An arginine on a helix of the target, an anti-sigma factor antagonist from Actinoplanes, lies where the two chains of an antibody Fv converge. Its long hydrocarbon stem and charged tip offer two kinds of recognition in one side chain. All structures and binding outcomes described here are predicted by computation, and none has been measured in an experiment.

Target sequence: MSFLHEYEGRYPQDDLAPLVMAVRDVDAVVALAGEIDMDNAAQVRQFLDGVLQREQPRNLVIDMGEVTFLGSAGIHALLHCHTNADRLGSRLEIQHIRPQIQQVLEICGVTDMFHVSV

Starting antibody: VH: EVKLLESGPGLVQPSQTLSLTCTVSGFSLSNNKVSWVRQPPGKGLEWIAAIWFDDRKDYNSALKSRLSINRDTSKSQVFLKMNSLQTEDTAIYFCTRIDPKDQTQYWGPGTMVTVSS VL: DIQMTQSPPSLSASLGDKVTITCQASQDILDFLAWYQQKPGKAPRQLIRYASTLSLGTPSRFSGSGSGRDFSFSISNVASEDIASYYCLQEFKLDTFGAGTKLEIK

Predicted structure:
Amino acid sequence: MSFLHEYEGRYPQDDLAPLVMAVRDVDAVVALAGEIDMDNAAQVRQFLDGVLQREQPRNLVIDMGEVTFLGSAGIHALLHCHTNADRLGSRLEIQHIRPQIQQVLEICGVTDMFHVSV
Amino acid sequence: EVKLLESGPGLVQPSQTLSLTCTVSGFSLSNNKVSWVRQPPGKGLEWIAAIWFDDRKDYNSALKSRLSINRDTSKSQVFLKMNSLQTEDTAIYFCTRIDPKDQTQYWGPGTMVTVSS
Amino acid sequence: DIQMTQSPPSLSASLGDKVTITCQASQDILDFLAWYQQKPGKAPRQLIRYASTLSLGTPSRFSGSGSGRDFSFSISNVASEDIASYYCLQEFKLDTFGAGTKLEIK
Repeated sequence: MSFLHEYEGRYPQDDLAPLVMAVRDVDAVVALAGEIDMDNAAQVRQFLDGVLQREQPRNLVIDMGEVTFLGSAGIHALLHCHTNADRLGSRLEIQHIRPQIQQVLEICGVTDMFHVSV
Repeated sequence: EVKLLESGPGLVQPSQTLSLTCTVSGFSLSNNKVSWVRQPPGKGLEWIAAIWFDDRKDYNSALKSRLSINRDTSKSQVFLKMNSLQTEDTAIYFCTRIDPKDQTQYWGPGTMVTVSS
Repeated sequence: DIQMTQSPPSLSASLGDKVTITCQASQDILDFLAWYQQKPGKAPRQLIRYASTLSLGTPSRFSGSGSGRDFSFSISNVASEDIASYYCLQEFKLDTFGAGTKLEIK
């Protein structure tokens, strides 16, 4: 039976762009929303690493459908999490990536690694 | 308690096929990756292969043409086969696993394989 | 394949010395480098993961640093129980061990 996990994401009250992170399913589906950049990339990595350690999932699915910006620090965080998933024996997959974000990943040469699907 | 235990033939002749078994307990192969590492006597460690929860397989590129890794999840066993054995394949063969919860790497005691005529 | 060049192949040290072992990767591996200790007749034991994070039970006299391609491992205040071979391992893509460093106490 699926159950909700506590949200670990941060809601800035003032000038910062919001980052939302939520686990939607016991199968370790993580929804990300907002902008991922240098200011919050470490929090994204720590959140995803925590899911891998706590849930020990076969698959970790990252739904990026509501991610509107992915900077180089965010790409490194996702690459680090993918590599850590592989090291721990899990499969990381990214879903629902917006075309602009997909173009960034293609330029960086990492789309095959992430098992990206539309 | 997490355990891995290798078993194998001990002595084999060149050109024959090596068959090794890793029997595991304390975790499920349906949720975990298991790897093989070998060490020739007096030499360093060499990663050989891994098998994943979904039967995906990775091999050391230099050995890939001679290797086959498989598993039987119901028996908690992982199998390694290596064809066309040579004397330089003489080594202690270990199976290993990283526990995601504490990130500790667990090793079996290893099994010695001697390739000699 | 990612190659790991470990130096030196052997070290001789006095008790209380500081020793340093290096590994260089043939490509950027981020911080996915571990350090292992192996005593004769035993399976390897992980001392450090993520280049600098001490594994459970690793004494604080062990340390690691580096990222990208260049990594260092140090033992401060070398003790007799540190007689062993030491290996780096890259875990970025597949796995590749360095050739190892044998530490002896004189």

Residues are numbered sequentially along each chain, without an antibody numbering scheme. The arginine is target Arg87, which initially meets heavy-chain Lys33, Ile98 and Gln103 and light-chain Tyr50 and Glu91. The light chain also covers the helical surface around target His80, while the heavy chain reaches target Arg58 in a loop. Each candidate is compared with the template, the best design so far, beginning with the starting antibody.

## Candidate 1: Two positions in CDR-H1

Heavy-chain S30A + N32S comes out ahead in the prediction. Ser30 makes a backbone hydrogen bond to target Arg58, whereas Ala30 only grazes that residue in this model. Neither Asn32 nor Ser32 holds a lasting contact with the target. Elsewhere, heavy-chain Phe53 gains contact with target Ser90, and heavy-chain Gln103 with target Leu88. The smaller side chains may let the loops settle differently, but neither substitution can be credited alone. Both enter the template.

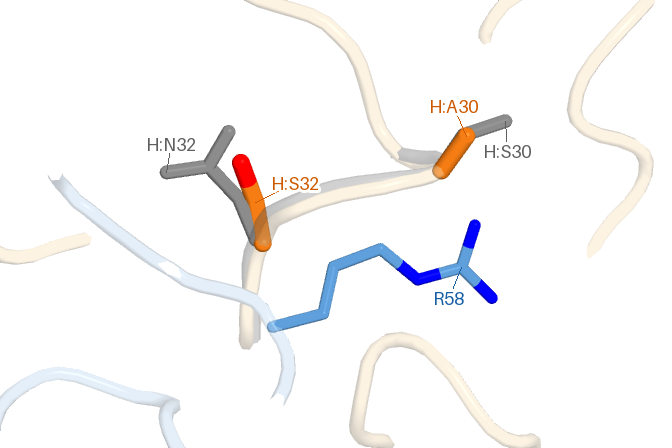
Heavy-chain S30A + N32S near target Arg58, with old side chains in gray, new ones in orange and target residues in blue. The close-ups each come from a single predicted structure, whose polar contacts are dashed; the description keeps to bonds found in a majority of the models.

## Candidate 2: The ring in CDR-L1

Light-chain F32W is predicted to destabilize the complex severely. Phe32 rests against target His80, Thr83 and Asn84, and with tryptophan there the model finds no reliable binding arrangement. A plausible inference is that the helical surface accommodates a phenyl ring but leaves too little room for the larger indole. The template keeps Phe32.

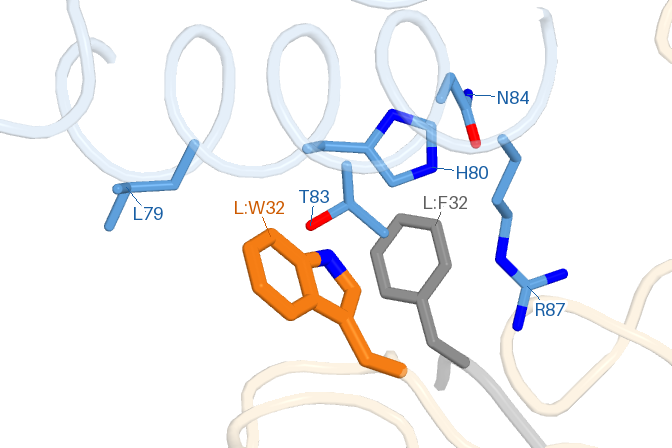
Light-chain F32W with target Leu79, His80, Thr83, Asn84 and Arg87.

## Candidate 3: A tyrosine in each chain

With heavy-chain K33Y + light-chain R49Y, predicted binding is greatly reduced. Lys33 hydrogen-bonds to the backbone of target Asp86 and Arg87 and lies against Gly89. Its flexible, positive side chain suits backbone carbonyl oxygens in a way tyrosine may not reproduce. Arg49, in the framework, puts a like charge near target Arg87, so replacing it could in principle relieve repulsion. The candidate cannot be placed with confidence, however, and the two effects cannot be separated. Neither substitution is kept.

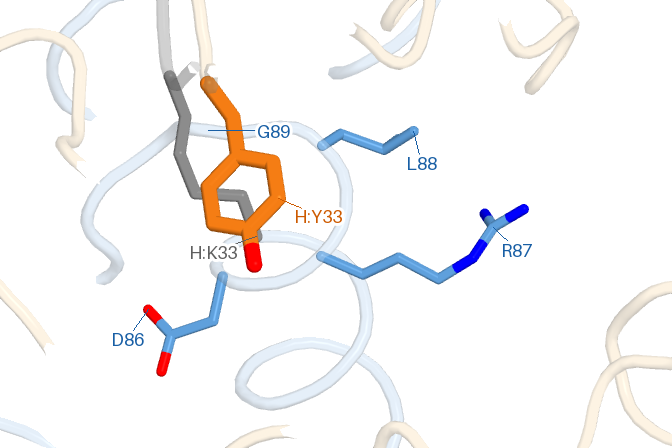
Heavy-chain K33Y, overlaid on the template's pose, with target Asp86, Arg87, Leu88 and Gly89.

## Candidate 4: Two light-chain carboxylates

Light-chain D31Y + E91D ranks far lower. In the template, Asp31 hydrogen-bonds to target His80, and Glu91 lies alongside target Arg87 and forms a salt bridge with it. Tyrosine replaces a compact acceptor with a bulky ring, while aspartate keeps the charge of glutamate but shortens its reach. Either could disturb a polar contact, and no dependable structure emerges to show which. The template stands.

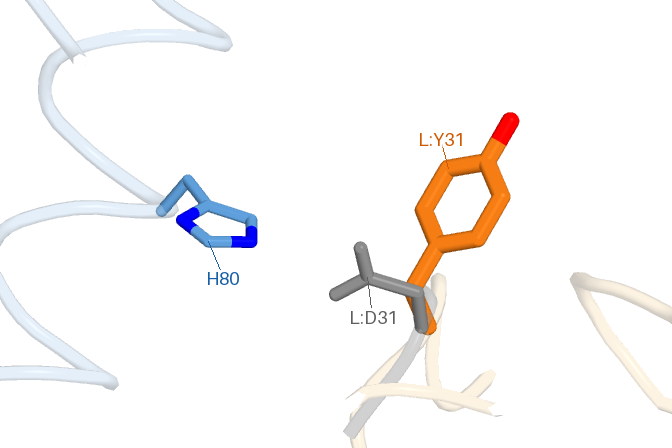
Light-chain D31Y, overlaid on the template's pose, beside target His80.

## Candidate 5: Charges in CDR-H1 and CDR-H3

Heavy-chain K33E + D99L is much less likely to bind, by the model. Glu33 would present a negative charge to the backbone carbonyls that Lys33 engages, close to acidic target Asp86. Asp99 only brushes target Gln56, although it might help shape its own loop. The candidate has no convincing pose and is set aside. Both candidates lacking Lys33 fare badly, which suggests that the lysine matters, but each carries a second substitution.

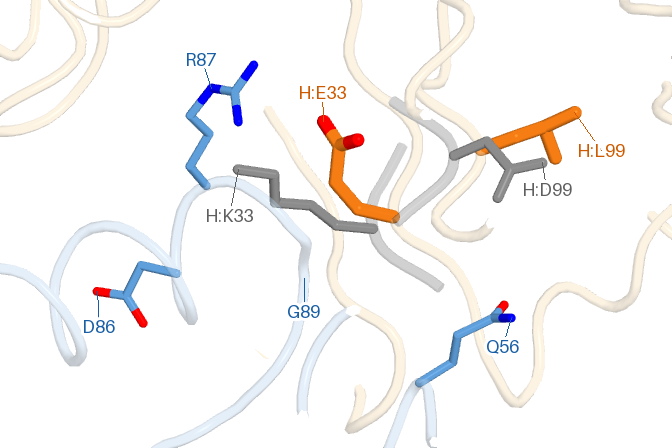
Heavy-chain K33E + D99L, overlaid on the template's pose, with target Gln56, Asp86, Arg87 and Gly89.

## Candidate 6: The glutamine at heavy-chain 103

Heavy-chain Q103T is predicted to stabilize the complex. Gln103 hydrogen-bonds to target Arg87 and touches Leu88. Thr103 keeps the Leu88 contact, engages Arg87 through a backbone hydrogen bond and adds contact with target Gln53. Light-chain Arg49 also no longer sits close to Arg87, while heavy-chain Phe53 gives up its contact with target Ser90. The short, branched side chain probably fits more snugly between the helical residues, and reduced charge repulsion may contribute. Thr103 joins the template.

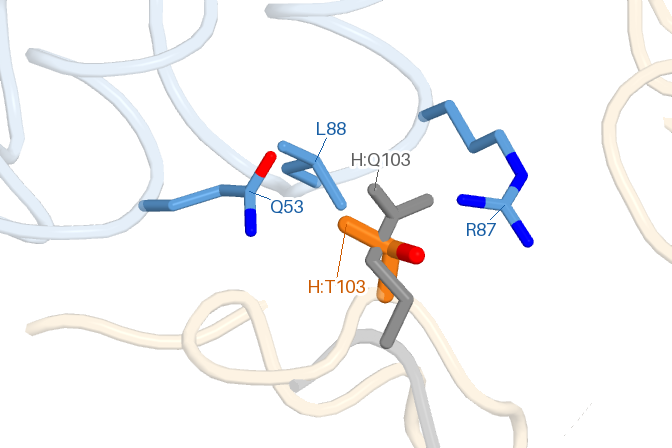
Heavy-chain Q103T with target Gln53, Arg87 and Leu88.

## Candidate 7: The ring in CDR-H2

Heavy-chain F53V falls far behind in the prediction. Phe53 lies against target Arg58 and Arg91, and an aromatic face is a good partner for the stem and flat guanidinium group of arginine. Valine is hydrophobic too, but probably lacks the reach and flat surface to serve here. The model no longer settles on a binding position, and Phe53 stays.

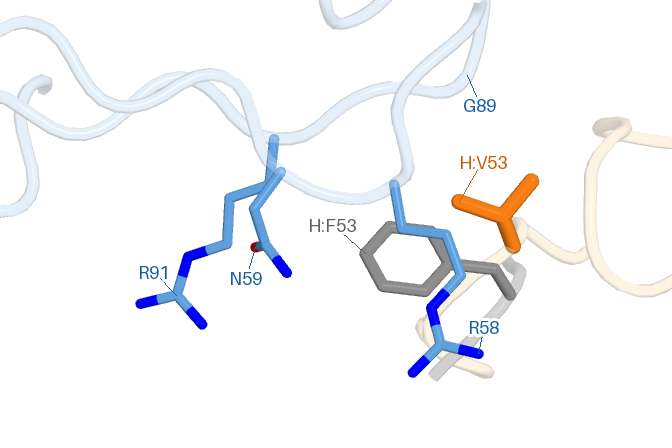
Heavy-chain F53V, overlaid on the template's pose, with target Arg58, Asn59, Gly89 and Arg91.

## Candidate 8: The aspartate at heavy-chain 102

Heavy-chain D102E ranks lower than the template. Neither side chain makes a persistent contact with the target, so the interface does not explain the result. An effect on the conformation of CDR-H3 is possible, but remains conjecture. Asp102 is retained.

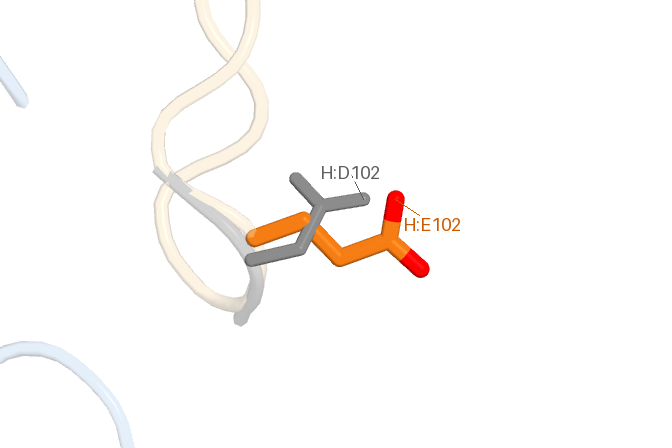
Heavy-chain D102E, with no target residue near enough to be drawn.

## Candidate 9: A proline and a leucine

For heavy-chain P100Y + light-chain L30V, predicted binding is sharply reduced. Pro100 touches target Gln56, and Leu30 covers target Leu79 and His80. Tyrosine adds bulk and removes proline's restraint on the backbone, while valine shortens a hydrophobic contact. With no trustworthy model of the complex, either or both could be responsible. The template is unaltered.

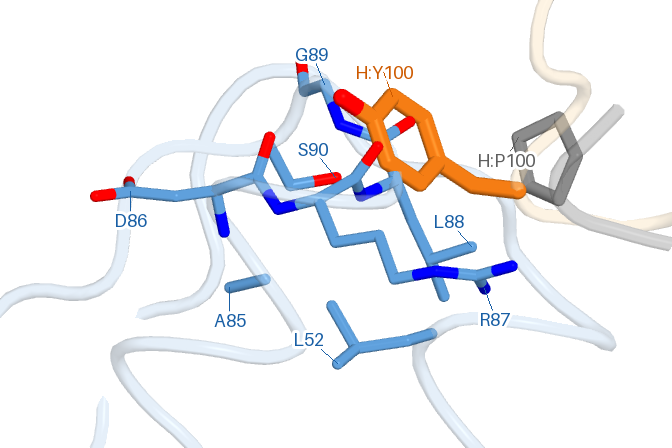
Heavy-chain P100Y, overlaid on the template's pose, with target Leu52 and the stretch from Ala85 to Ser90.

## Candidate 10: Two heavy-chain amides

Heavy-chain N31D + Q105R improves predicted binding. Asn31 already lies against target Arg58, and the similarly shaped Asp31 preserves that contact while adding a salt bridge. Position 105 has no regular contact with the target as either glutamine or arginine. The new charge pair is the visible difference, but this comparison cannot establish it as the cause. Both substitutions are carried forward.

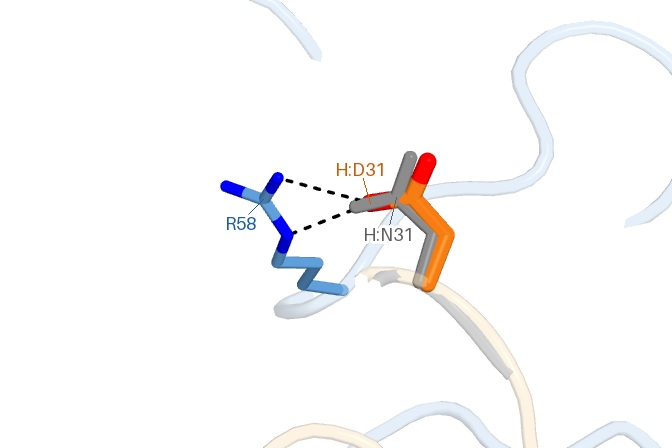
Heavy-chain N31D beside target Arg58.

## Candidate 11: The isoleucine in CDR-H3

Heavy-chain I98V leaves predicted binding essentially unchanged. Both branched hydrophobic residues rest against target Arg87, so the extra carbon of isoleucine appears to contribute little. With no advantage to the substitution, the template keeps Ile98.

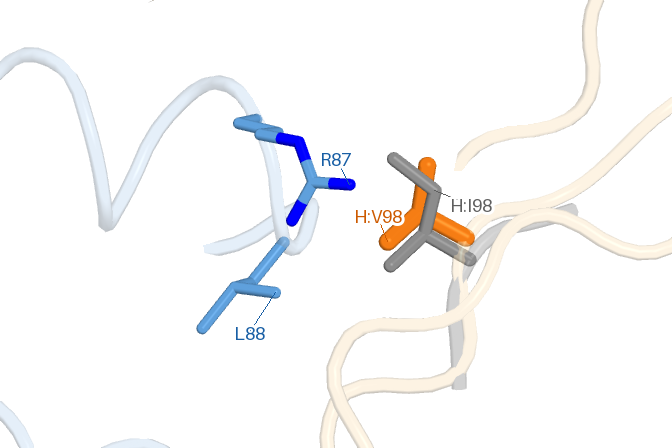
Heavy-chain I98V with target Arg87 and Leu88.

## Candidate 12: Either side of target Arg58

Heavy-chain A30V + F53H ranks about level with the template. Ala30 makes a backbone hydrogen bond to target Arg58 in the current template, and Val30 does the same. His53 stays against Arg58 and adds a hydrogen bond to its backbone, but lacks the contact Phe53 has with target Arg91. The salt bridge from heavy-chain Asp31 also disappears, as does the contact of light-chain Leu30 with target His76.

Gains and losses may cancel. Set beside the result for valine at position 53, this suggests that a flat ring is the useful feature there, although histidine is seen only together with A30V. Neither substitution is adopted.

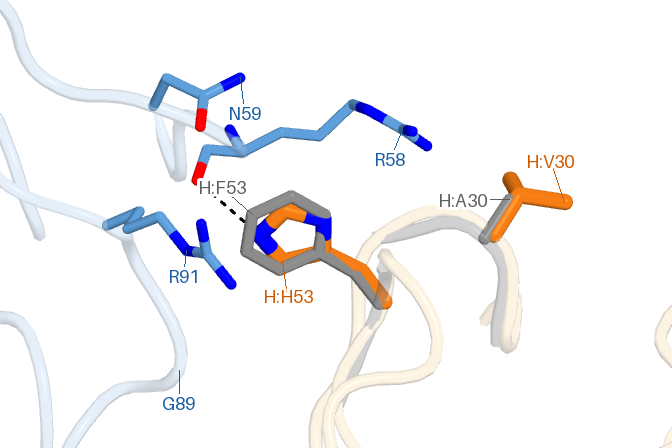
Heavy-chain A30V + F53H with target Arg58, Asn59, Gly89 and Arg91.

## Candidate 13: The aspartate in CDR-H1

With heavy-chain D31S, the model finds binding about as likely as before. Ser31 still touches target Arg58 but cannot form the salt bridge, and light-chain Leu30 loses contact with target His76. The charge pair therefore seems dispensable, perhaps because water competes for it. This also cautions against crediting the gain from N31D + Q105R to that bridge. Asp31 remains in the template.

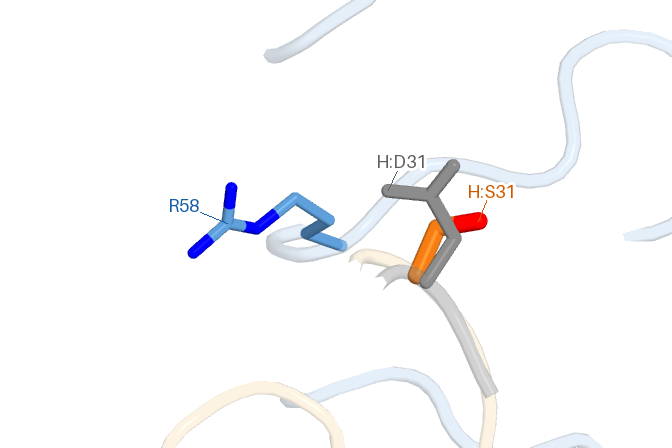
Heavy-chain D31S beside target Arg58.

## Candidate 14: A hydroxyl in CDR-L1

Light-chain F32Y comes out behind in the prediction. Phe32 now contacts target His80, Thr83, Asn84 and Arg87. Tyr32 keeps the last three contacts and hydrogen-bonds to the backbone of His80, but neighboring light-chain Asp31 loses its own hydrogen bond to that histidine. Together with the larger penalty for tryptophan, this points to a close-fitting site where even an added hydroxyl forces an adjustment. Phe32 is kept.

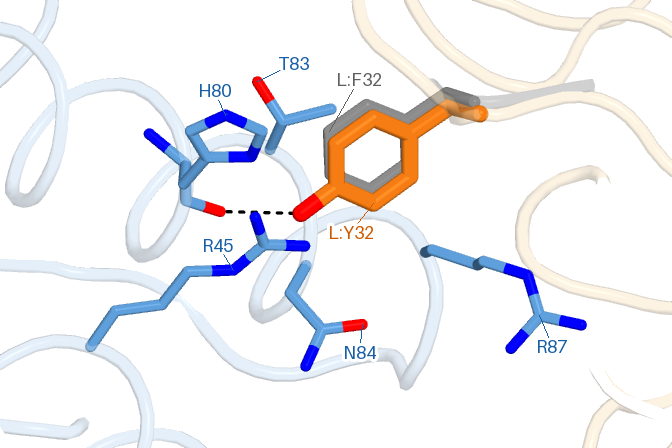
Light-chain F32Y with target Arg45, His80, Thr83, Asn84 and Arg87.

## Candidate 15: Light-chain positions 31 and 91

Light-chain D31Q + E91W is predicted to destabilize the complex greatly. Glutamine lengthens and neutralizes the partner of target His80, while tryptophan replaces the salt-bridge partner of target Arg87 with a large uncharged ring. The model yields no credible arrangement, and the candidate is dropped. As with D31Y + E91D, the result suggests that at least one of these carboxylates matters, without identifying which.

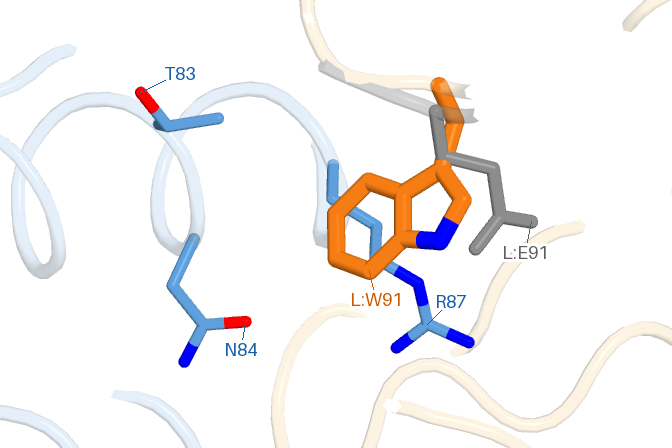
Light-chain E91W, overlaid on the template's pose, with target Thr83, Asn84 and Arg87.

## What the target asks of a binder

The best design overall is candidate 10, carrying heavy-chain S30A + N31D + N32S + Q103T + Q105R. It ranks far higher than the starting antibody in predicted binding, and its interface is modelled with confidence.

Final antibody: VH: EVKLLESGPGLVQPSQTLSLTCTVSGFSLADSKVSWVRQPPGKGLEWIAAIWFDDRKDYNSALKSRLSINRDTSKSQVFLKMNSLQTEDTAIYFCTRIDPKDTTRYWGPGTMVTVSS VL: DIQMTQSPPSLSASLGDKVTITCQASQDILDFLAWYQQKPGKAPRQLIRYASTLSLGTPSRFSGSGSGRDFSFSISNVASEDIASYYCLQEFKLDTFGAGTKLEIK

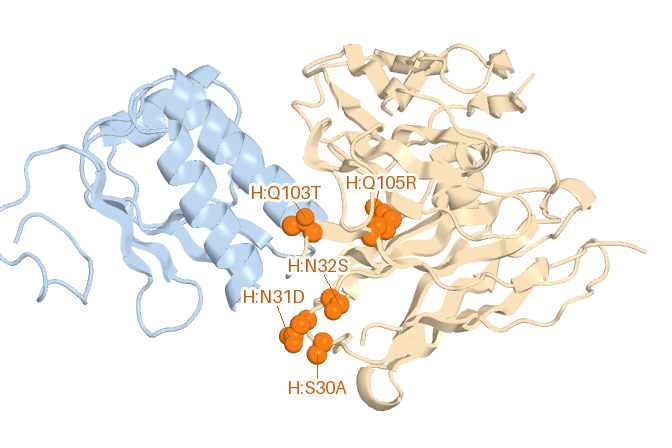
The whole final complex, with the target in pale blue, the antibody in pale orange and side chains that differ from the start as orange spheres.

The predictions favor surrounding target Arg87 with complementary groups: an acidic glutamate at light-chain 91, a hydrogen-bonding tyrosine at light-chain 50, and isoleucine or valine at heavy-chain 98. Compact threonine is preferred to glutamine at heavy-chain 103, where it also meets target Gln53 and Leu88. Along the helix, phenylalanine at light-chain 32 fits best among the rings tried, flanked by light-chain Leu30 and Asp31 at target His80.

Toward the target's loops, the models favor a flat ring at heavy-chain 53 against Arg58, while heavy-chain 31 accepts either aspartate or serine. Heavy-chain Lys33 and Trp52 cover target Asp86 and Gly89, and heavy-chain Pro100 meets target Gln56 and Leu88. The evidence for keeping Lys33, Pro100 and light-chain Leu30, Asp31 and Glu91 comes from paired substitutions, and heavy-chain Trp52 and light-chain Tyr50 are never varied.

The predictions argue against enlarging light-chain Phe32, shrinking heavy-chain Phe53 to valine, lengthening heavy-chain Asp102 or replacing both light-chain carboxylates together. At this site they reward close fit more consistently than an extra hydrogen bond or salt bridge.